# Side-chain substitutions in a nanobody against a DUF4440 domain protein

A tryptophan on one strand of the target, a DUF4440 domain-containing protein from Actinomycetes, marks a site that also takes in nonpolar helix side chains and several loops. The binder is a nanobody, numbered sequentially along its chain. All structures and binding changes come from computational modelling, and none is measured.

Target sequence: MTAREEVVRHHRVIERWLSGEPGQEFAEFERAHADAFTLTGPDGRTLEREQVMRQVRDLRGAAPGLRIEIRDVRVVAESGPLLVAAYQEWQEGGARRSTVVFRRAGEELRWLHLQETWLNPPA

Starting nanobody: EVQLVESGGGLVQPGGSLRLSCAASGFTLENHPMAWFRQAPGKEREGVSGILPFFYITYYADSVKGRFTISSDNAKNTVYLQMNSLRPEDTAVYYCARVKGSLKDYKKPSEVDYWGKGTLVTVSS

Computed backbone of the complex, before any changes:
């Protein structure tokens, strides 16, 4: 599993969940994240795994028709079990630049920390 | 108690800009779809824009695309509407709203569970 493949795969899961597609399970979103996962959004607040899981679970179907385009995935560094990648997330109305720390789990990459900033800050 | 308090309305010339704010209290704004509606004199209340703040996902009515931008500051529990290139047709009372389910329902007043009191925007020479 490459970093690009995992970034794209994960955002397809998010799209399906937020679009309310039948058959998309929350467990597929949830198990992508390491136990110590944290998210720092573009507002600078950091959320822990349980907070993110609870909020995302409650948002099934909240954004029908959502499309997320992933651009410019680049491996920044690899060292032992850790892989750091950067990418852009584009959607109607805005774009973010993200840095992710993955932890290797066999052939899979688990999301350990995600840091986001605006490419084009909201007005 | 849930409250939505709008501010930032006023009188502006055609081509001008205004920024509306909606301060939310009594709930965590990040957890709910939010929207701006407007009502011009003699017209039905219509959806203008919607946001899902946790993911920063936005929707716009065709009449405002490219001119209006919805955003949120989740740390301040506040939603904004930046209105540029204003036209006389944009004259209305603008309402902040919390939407019950789907963000697509930002066009459906019947799917709103809480309304703000509104702020008047007048675009006139």
């Amino acid at each position: 599993m490459t970093a690009r493949e995992e970034v794209v795969r994960h955002h397809r899961v998010i799209e399906r969940w937020l679009s309310g597609e039948p058959g998309q399970e929350f467990a597929e979103f949830e198990r992508a994240h390491a136990d110590a996962f944290t998210l720092t959004g573009p507002d600078g607040r950091t959320l822990e795994r349980e907070q993110v899981m609870r909020q995302v679970r409650d948002l099934r179907g909240a954004a029908p028709g959502l499309r997320i385009e992933i651009r410019d995935v680049r491996v920044v560094a690899e060292s032992g079990p850790l892989l750091v990648a950067a990418y852009q997330e584009w959607q109607e109305g805005g774009a973010r630049r993200s840095t992710v720390v993955f932890r290797r789990a066999g052939e899979e990459l688990r999301w350990l920390h995600l840091q986001e900033t605006w490419l084009n800050p909201p007005a | 108690e849930v409250q939505l308090v709008e501010s930032g309305g006023g009188l502006v010339q055609p081509g001008g800009s205004l920024r509306l704010s909606c301060a939310a209290s009594g709930f965590t704004l990040e957890n709910h779809p939010m929207a701006w509606f407007r009502q011009a004199p003699g017209k039905e209340r219509e959806g203008v824009s919607g946001i899902l703040p946790f993911f920063y996902i936005t929707y716009y009515a065709d009449s405002v695309k490219g001119r209006f931008t919805i955003s949120s500051d989740n740390a301040k529990n506040t939603v904004y509407l930046q209105m540029n290139s204003l036209r006389p047709e944009d004259t209305a009372v603008y309402y902040c709203a919390r939407v019950k389910g789907s963000l697509k329902d930002y066009k459906k007043p019947s799917e709103v569970d809480y309304w703000g009191k509104g702020t008047l925007v007048t675009v006139s020479s």

In the starting model, the nanobody's CDR2 lays Phe54 and Phe55 against the target's helices and Tyr56 against Trp118, while CDR3 meets the target loop around Ala62 and Pro64. Each variant is compared with the parent, the best design up to that point. Substitutions are always in the binder.

## 1. Leu103Lys

Leu103Lys, in CDR3, is predicted to disfavor binding. Leu103 forms a backbone-to-backbone hydrogen bond with target Ala62, whereas lysine only grazes Arg60 and Gly61. The pose shifts, and binder Phe54 and Phe55 lose some helix contacts although others form nearby. Leucine may help hold the loop where its backbone can pair, and it stays.

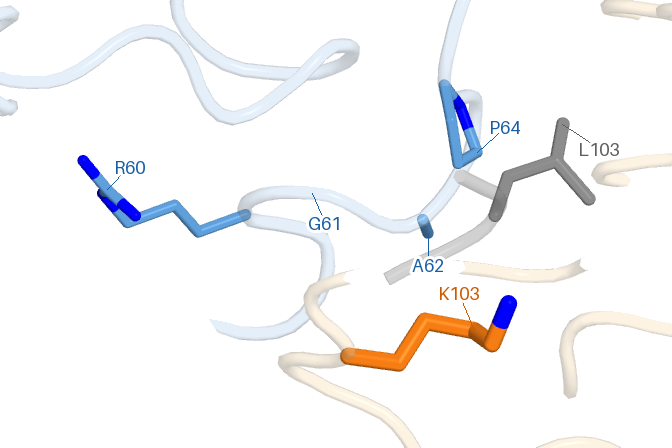
Leu103Lys near target Arg60, Gly61, Ala62 and Pro64, with the old binder overlaid on the new pose, the old side chain gray, the new one orange and target residues blue. Dashes in these pictures mark polar contacts in a single prediction; the description keeps to bonds found in a majority of the models.

## 2. Phe55Leu

Against the target, Phe55Leu in CDR2 makes for a worse predicted binder. Phe55 packs against target Ile14, Leu18, Val56 and Leu59. Leucine keeps the backbone hydrogen bond to Arg96 but reaches only Leu18 and Val56, and neighboring Phe54 also loses packing. The smaller side chain probably gives up surface without offering an interaction in return. The parent is retained.

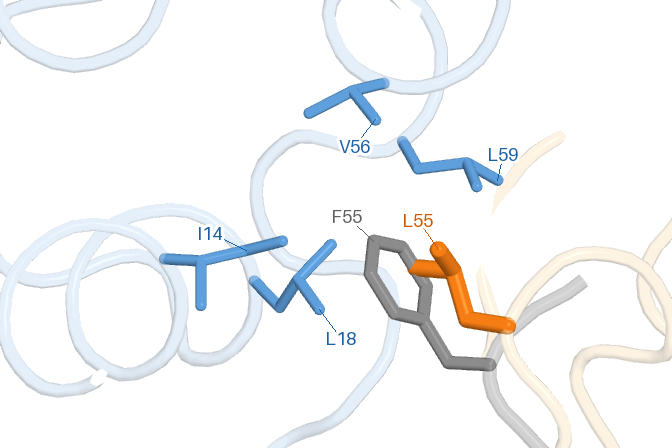
Phe55Leu with target Ile14, Leu18, Val56 and Leu59.

## 3. Ile57Thr

The predicted effect of Ile57Thr, in CDR2, is positive. Isoleucine packs against target Ala63 and Leu66, while threonine keeps the Leu66 contact and adds a hydrogen bond to Gln91. Both side chains are β-branched, but threonine's hydroxyl appears to suit a spot where nonpolar surface adjoins an amide. This variant becomes the parent.

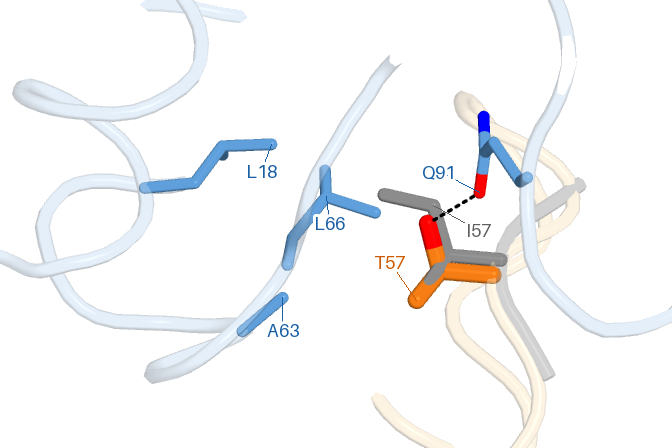
Ile57Thr with target Leu18, Ala63, Leu66 and Gln91.

## 4. Lys104Phe

Lys104Phe, in CDR3, strongly disfavors binding in the model. Both residues rest on target Pro64. Elsewhere, binder Thr57 loses its contact with Leu66, while Asn31 and Tyr59 gain contacts. These changes hardly explain so large a drop, though a flexible, charged side chain may fit here better than a rigid ring. Lys104 stays.

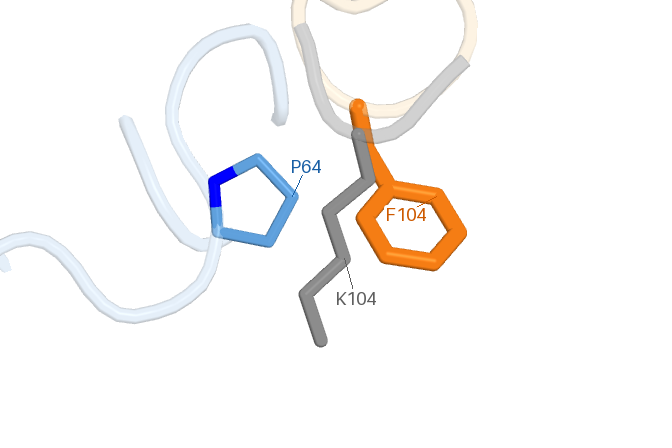
Lys104Phe beside target Pro64.

## 5. Ser102Arg

Ser102Arg, also in CDR3, makes for a worse predicted binder. Serine in this parent only brushes target Gly61, Ala62 and Pro64, whereas arginine packs against Gly61 and Ala62. The added contact brings no benefit, perhaps because these small, uncharged residues offer nothing to balance a bulky cation. The substitution is dropped.

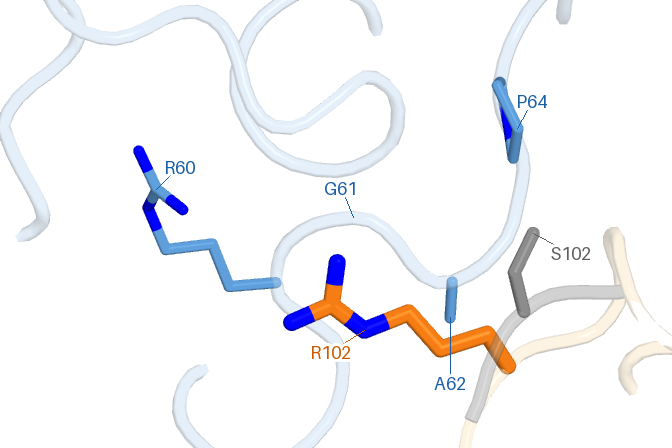
Ser102Arg with target Arg60, Gly61, Ala62 and Pro64.

## 6. Tyr106Trp

The computed effect of Tyr106Trp on binding is positive. Neither residue at this CDR3 position contacts the target steadily. Elsewhere, binder Asn31 gains a hydrogen bond to Gln55 and Leu52 gains packing against Leu18 and Leu59, while Lys65 loses its salt bridge to Glu92. Any benefit is presumably indirect, possibly through the way the larger ring supports the binder's loops. Trp106 is carried forward.

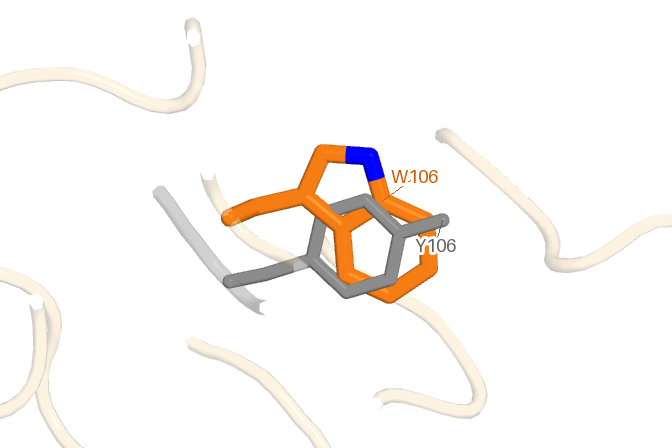
Tyr106Trp, with no target residue near enough to be drawn.

## 7. Phe55Trp

Phe55Trp is predicted to disfavor binding strongly. Tryptophan preserves the parent's backbone hydrogen bonds to target Gln91 and Arg96 and its packing against Ile14 and Leu18, but loses Val56 and Leu59. Binder Leu52 also comes away from Leu18 and Leu59. The indole is probably too bulky to seat well among these side chains, and the parent is unchanged.

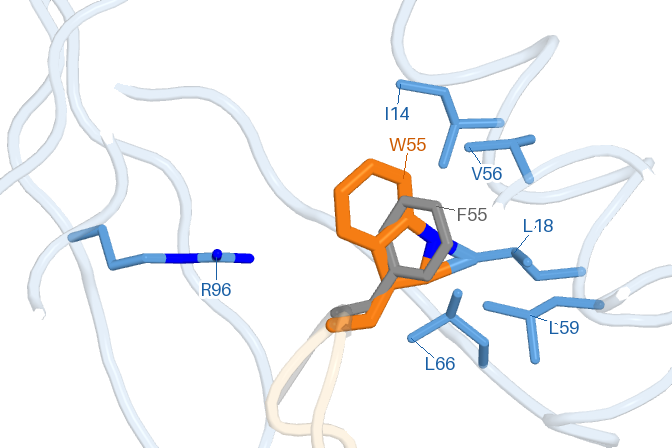
Phe55Trp with target Ile14, Leu18, Val56, Leu59, Leu66 and Arg96.

## 8. Lys104Arg

Lys104Arg leaves the binder essentially unchanged in predicted binding. Arginine lies against target Pro64 as lysine does, and no other contact changes. Set beside the phenylalanine result, this suggests that the position accepts long, flexible, positive side chains. The parent keeps lysine.

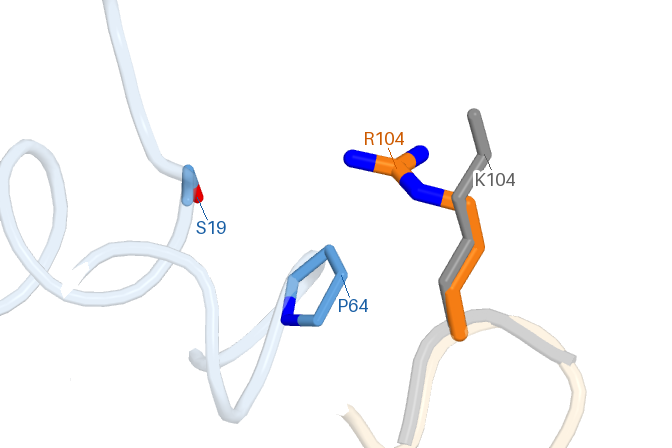
Lys104Arg with target Ser19 and Pro64.

## 9. Gly101Lys/Ser110Asn

The predicted effect of Gly101Lys/Ser110Asn, both in CDR3, is neutral. Position 101 only skims target Ala62 as either glycine or lysine, and position 110 has no steady contact before or after. Binder Glu30 comes close to the like-charged Asp43. Both positions seem peripheral, although their separate effects are unknown. The pair is not adopted.

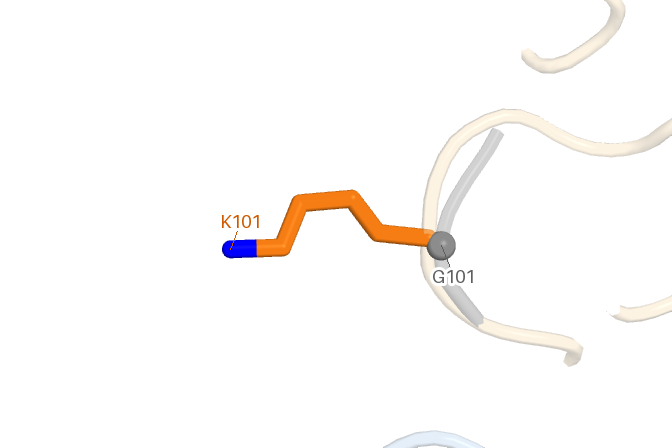
Gly101Lys from the double substitution, with no target residue close enough to show.

## 10. Phe55Glu/Gly101Lys

Phe55Glu/Gly101Lys is predicted to favor binding. Of phenylalanine's nonpolar partners, glutamate keeps only target Leu18. It retains the backbone hydrogen bonds to Gln91 and Arg96, and adds a further hydrogen bond to Gln91 and a salt bridge to Arg96, despite lying near the negative Glu89. Binder Tyr56 gains a hydrogen bond to Asp43, while Phe54 loses its contact with Leu47.

Lys101 again only skims Ala62. The new polar interactions at position 55 are thus a plausible source of the gain, offering compensation for lost packing that leucine and tryptophan lack. Neither substitution is tested alone, however, so the credit belongs to the pair, and both enter the parent.

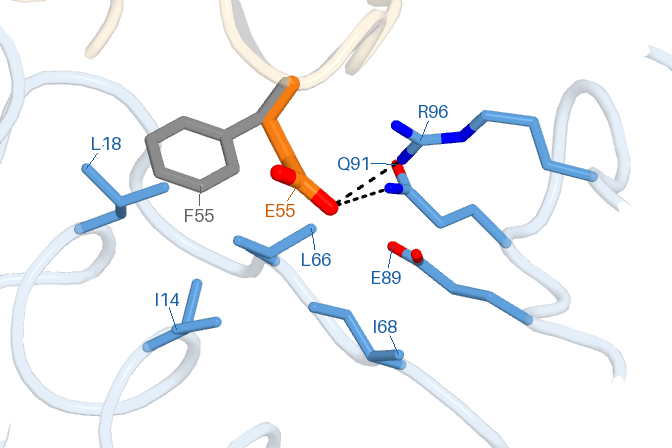
Phe55Glu with target Ile14, Leu18, Leu66, Ile68, Glu89, Gln91 and Arg96.

## 11. Tyr59Val

Tyr59Val, in CDR2, makes for a worse binder in the model. Tyrosine packs against target Ala63 and Pro64 and hydrogen-bonds to their backbone, whereas valine makes no steady contact. Short and without a hydroxyl, it probably cannot reach the loop, and new packing by binder Ser102 and Lys104 does not make up the difference. Tyr59 stays.

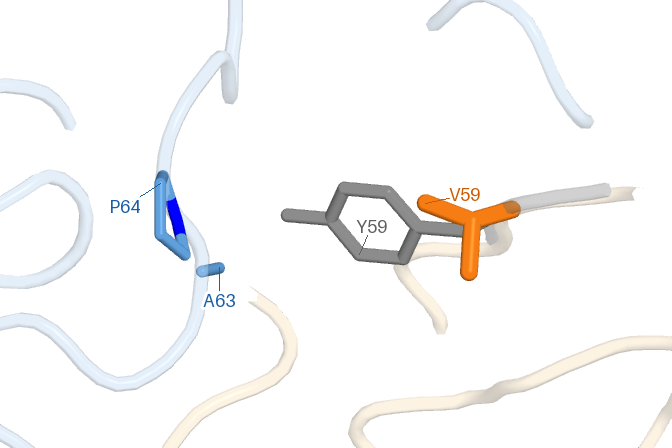
Tyr59Val with target Ala63 and Pro64.

## 12. Phe54Tyr

The predicted effect of Phe54Tyr, in CDR2, is strongly negative. Both rings pack against target Gln55, Val56 and Leu59, so the direct contacts do not explain the loss. The added hydroxyl may be poorly accommodated on this largely nonpolar helix surface. Farther away, binder Glu30 loses packing against Arg45, and Tyr56 and Asp73 lose their contacts with Asp43. Phenylalanine is kept.

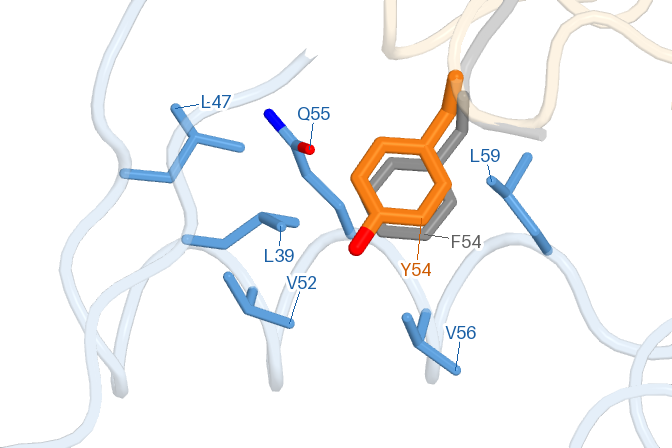
Phe54Tyr with target Leu39, Leu47, Val52, Gln55, Val56 and Leu59.

## 13. Ser102Ala

Ser102Ala is computed to disfavor binding strongly. In the current parent, serine hydrogen-bonds to the backbone of target Gly61, while alanine only grazes Arg60 and Gly61. The Arg45 and Asp43 contacts lost with Phe54Tyr disappear here too, although binder Asn74 and Ala75 form backbone hydrogen bonds in that region. The hydroxyl appears to help anchor CDR3, and the parent stands.

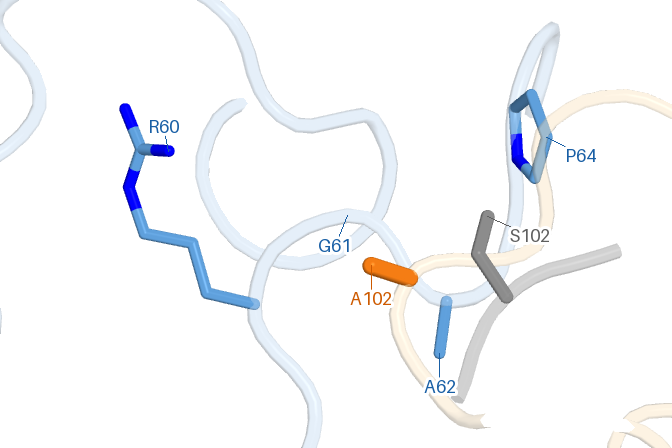
Ser102Ala with target Arg60, Gly61, Ala62 and Pro64.

## 14. Tyr56Ile

Tyr56Ile, in CDR2, makes for a much worse predicted binder. Tyrosine packs against target Pro42, Arg96 and Trp118 and hydrogen-bonds to Asp43. With isoleucine the model cannot place the binder reliably, so the new contacts are unknown. Losing both the flat ring and its hydroxyl plausibly removes a central anchor. The substitution is rejected.

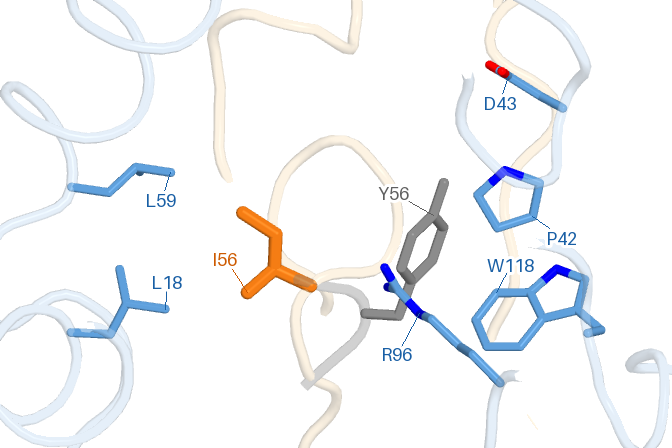
Tyr56Ile with target Leu18, Pro42, Asp43, Leu59, Arg96 and Trp118.

## 15. Ser102Asp

The modelled effect of Ser102Asp on binding is negative. Aspartate packs against target Ala62 but loses the hydrogen bond to Gly61, and binder Glu30, Tyr56 and Asp73 lose the same contacts as with alanine. Together, the arginine, alanine and aspartate results suggest that this loop prefers a small, neutral hydrogen-bond donor. Serine is retained.

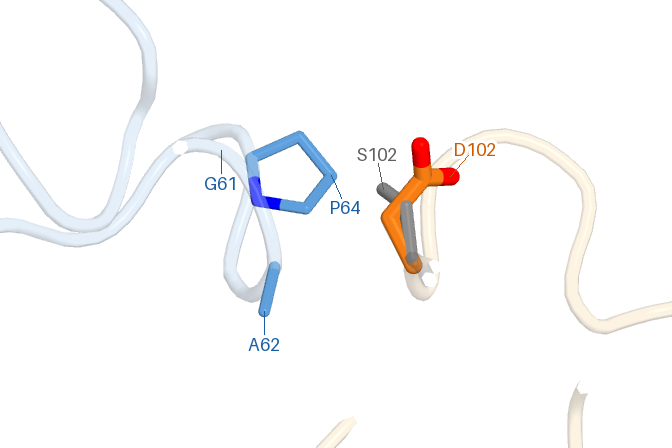
Ser102Asp with target Gly61, Ala62 and Pro64.

## The resulting design and the target's preferences

The best design is variant 10, which carries Phe55Glu/Ile57Thr/Gly101Lys/Tyr106Trp. It is predicted to bind far better than the starting nanobody, and its interface is modelled with confidence.

Final sequence: EVQLVESGGGLVQPGGSLRLSCAASGFTLENHPMAWFRQAPGKEREGVSGILPFEYTTYYADSVKGRFTISSDNAKNTVYLQMNSLRPEDTAVYYCARVKKSLKDWKKPSEVDYWGKGTLVTVSS

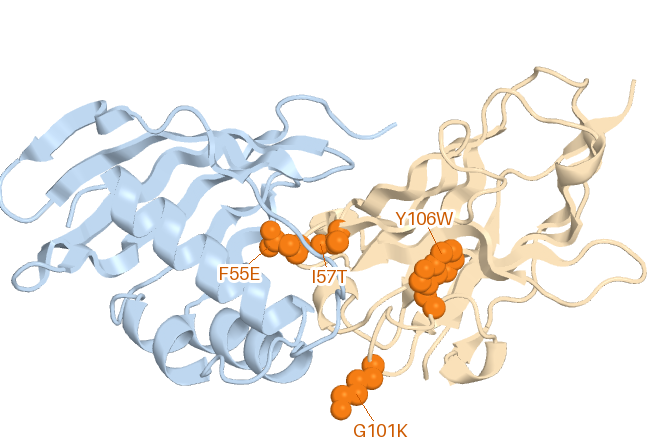
The final complex, with the target pale blue, the binder pale orange and side chains that differ from the start shown as orange spheres.

The predictions favor an interface carried by CDR2. Binder position 54 calls for phenylalanine against the target helix at Val56 and Leu59, and position 56 for tyrosine against Pro42, Arg96 and Trp118. Between them, glutamate at 55, tested only together with Lys101, pairs with Arg96 and Gln91. Threonine at 57 also engages Gln91, and tyrosine at 59 reaches the backbone of Ala63 and Pro64.

In CDR3, the predictions favor serine at 102 and leucine at 103, which hydrogen-bond to the backbone of target Gly61 and Ala62, with lysine or arginine at 104. Tryptophan at 106 appears to help without touching the target.

The models disfavor a hydroxyl on the ring at 54, leucine or tryptophan at 55, and aliphatic replacements for the tyrosines at 56 and 59. They also argue against a charge or loss of the hydroxyl at 102, lysine at 103 and phenylalanine at 104.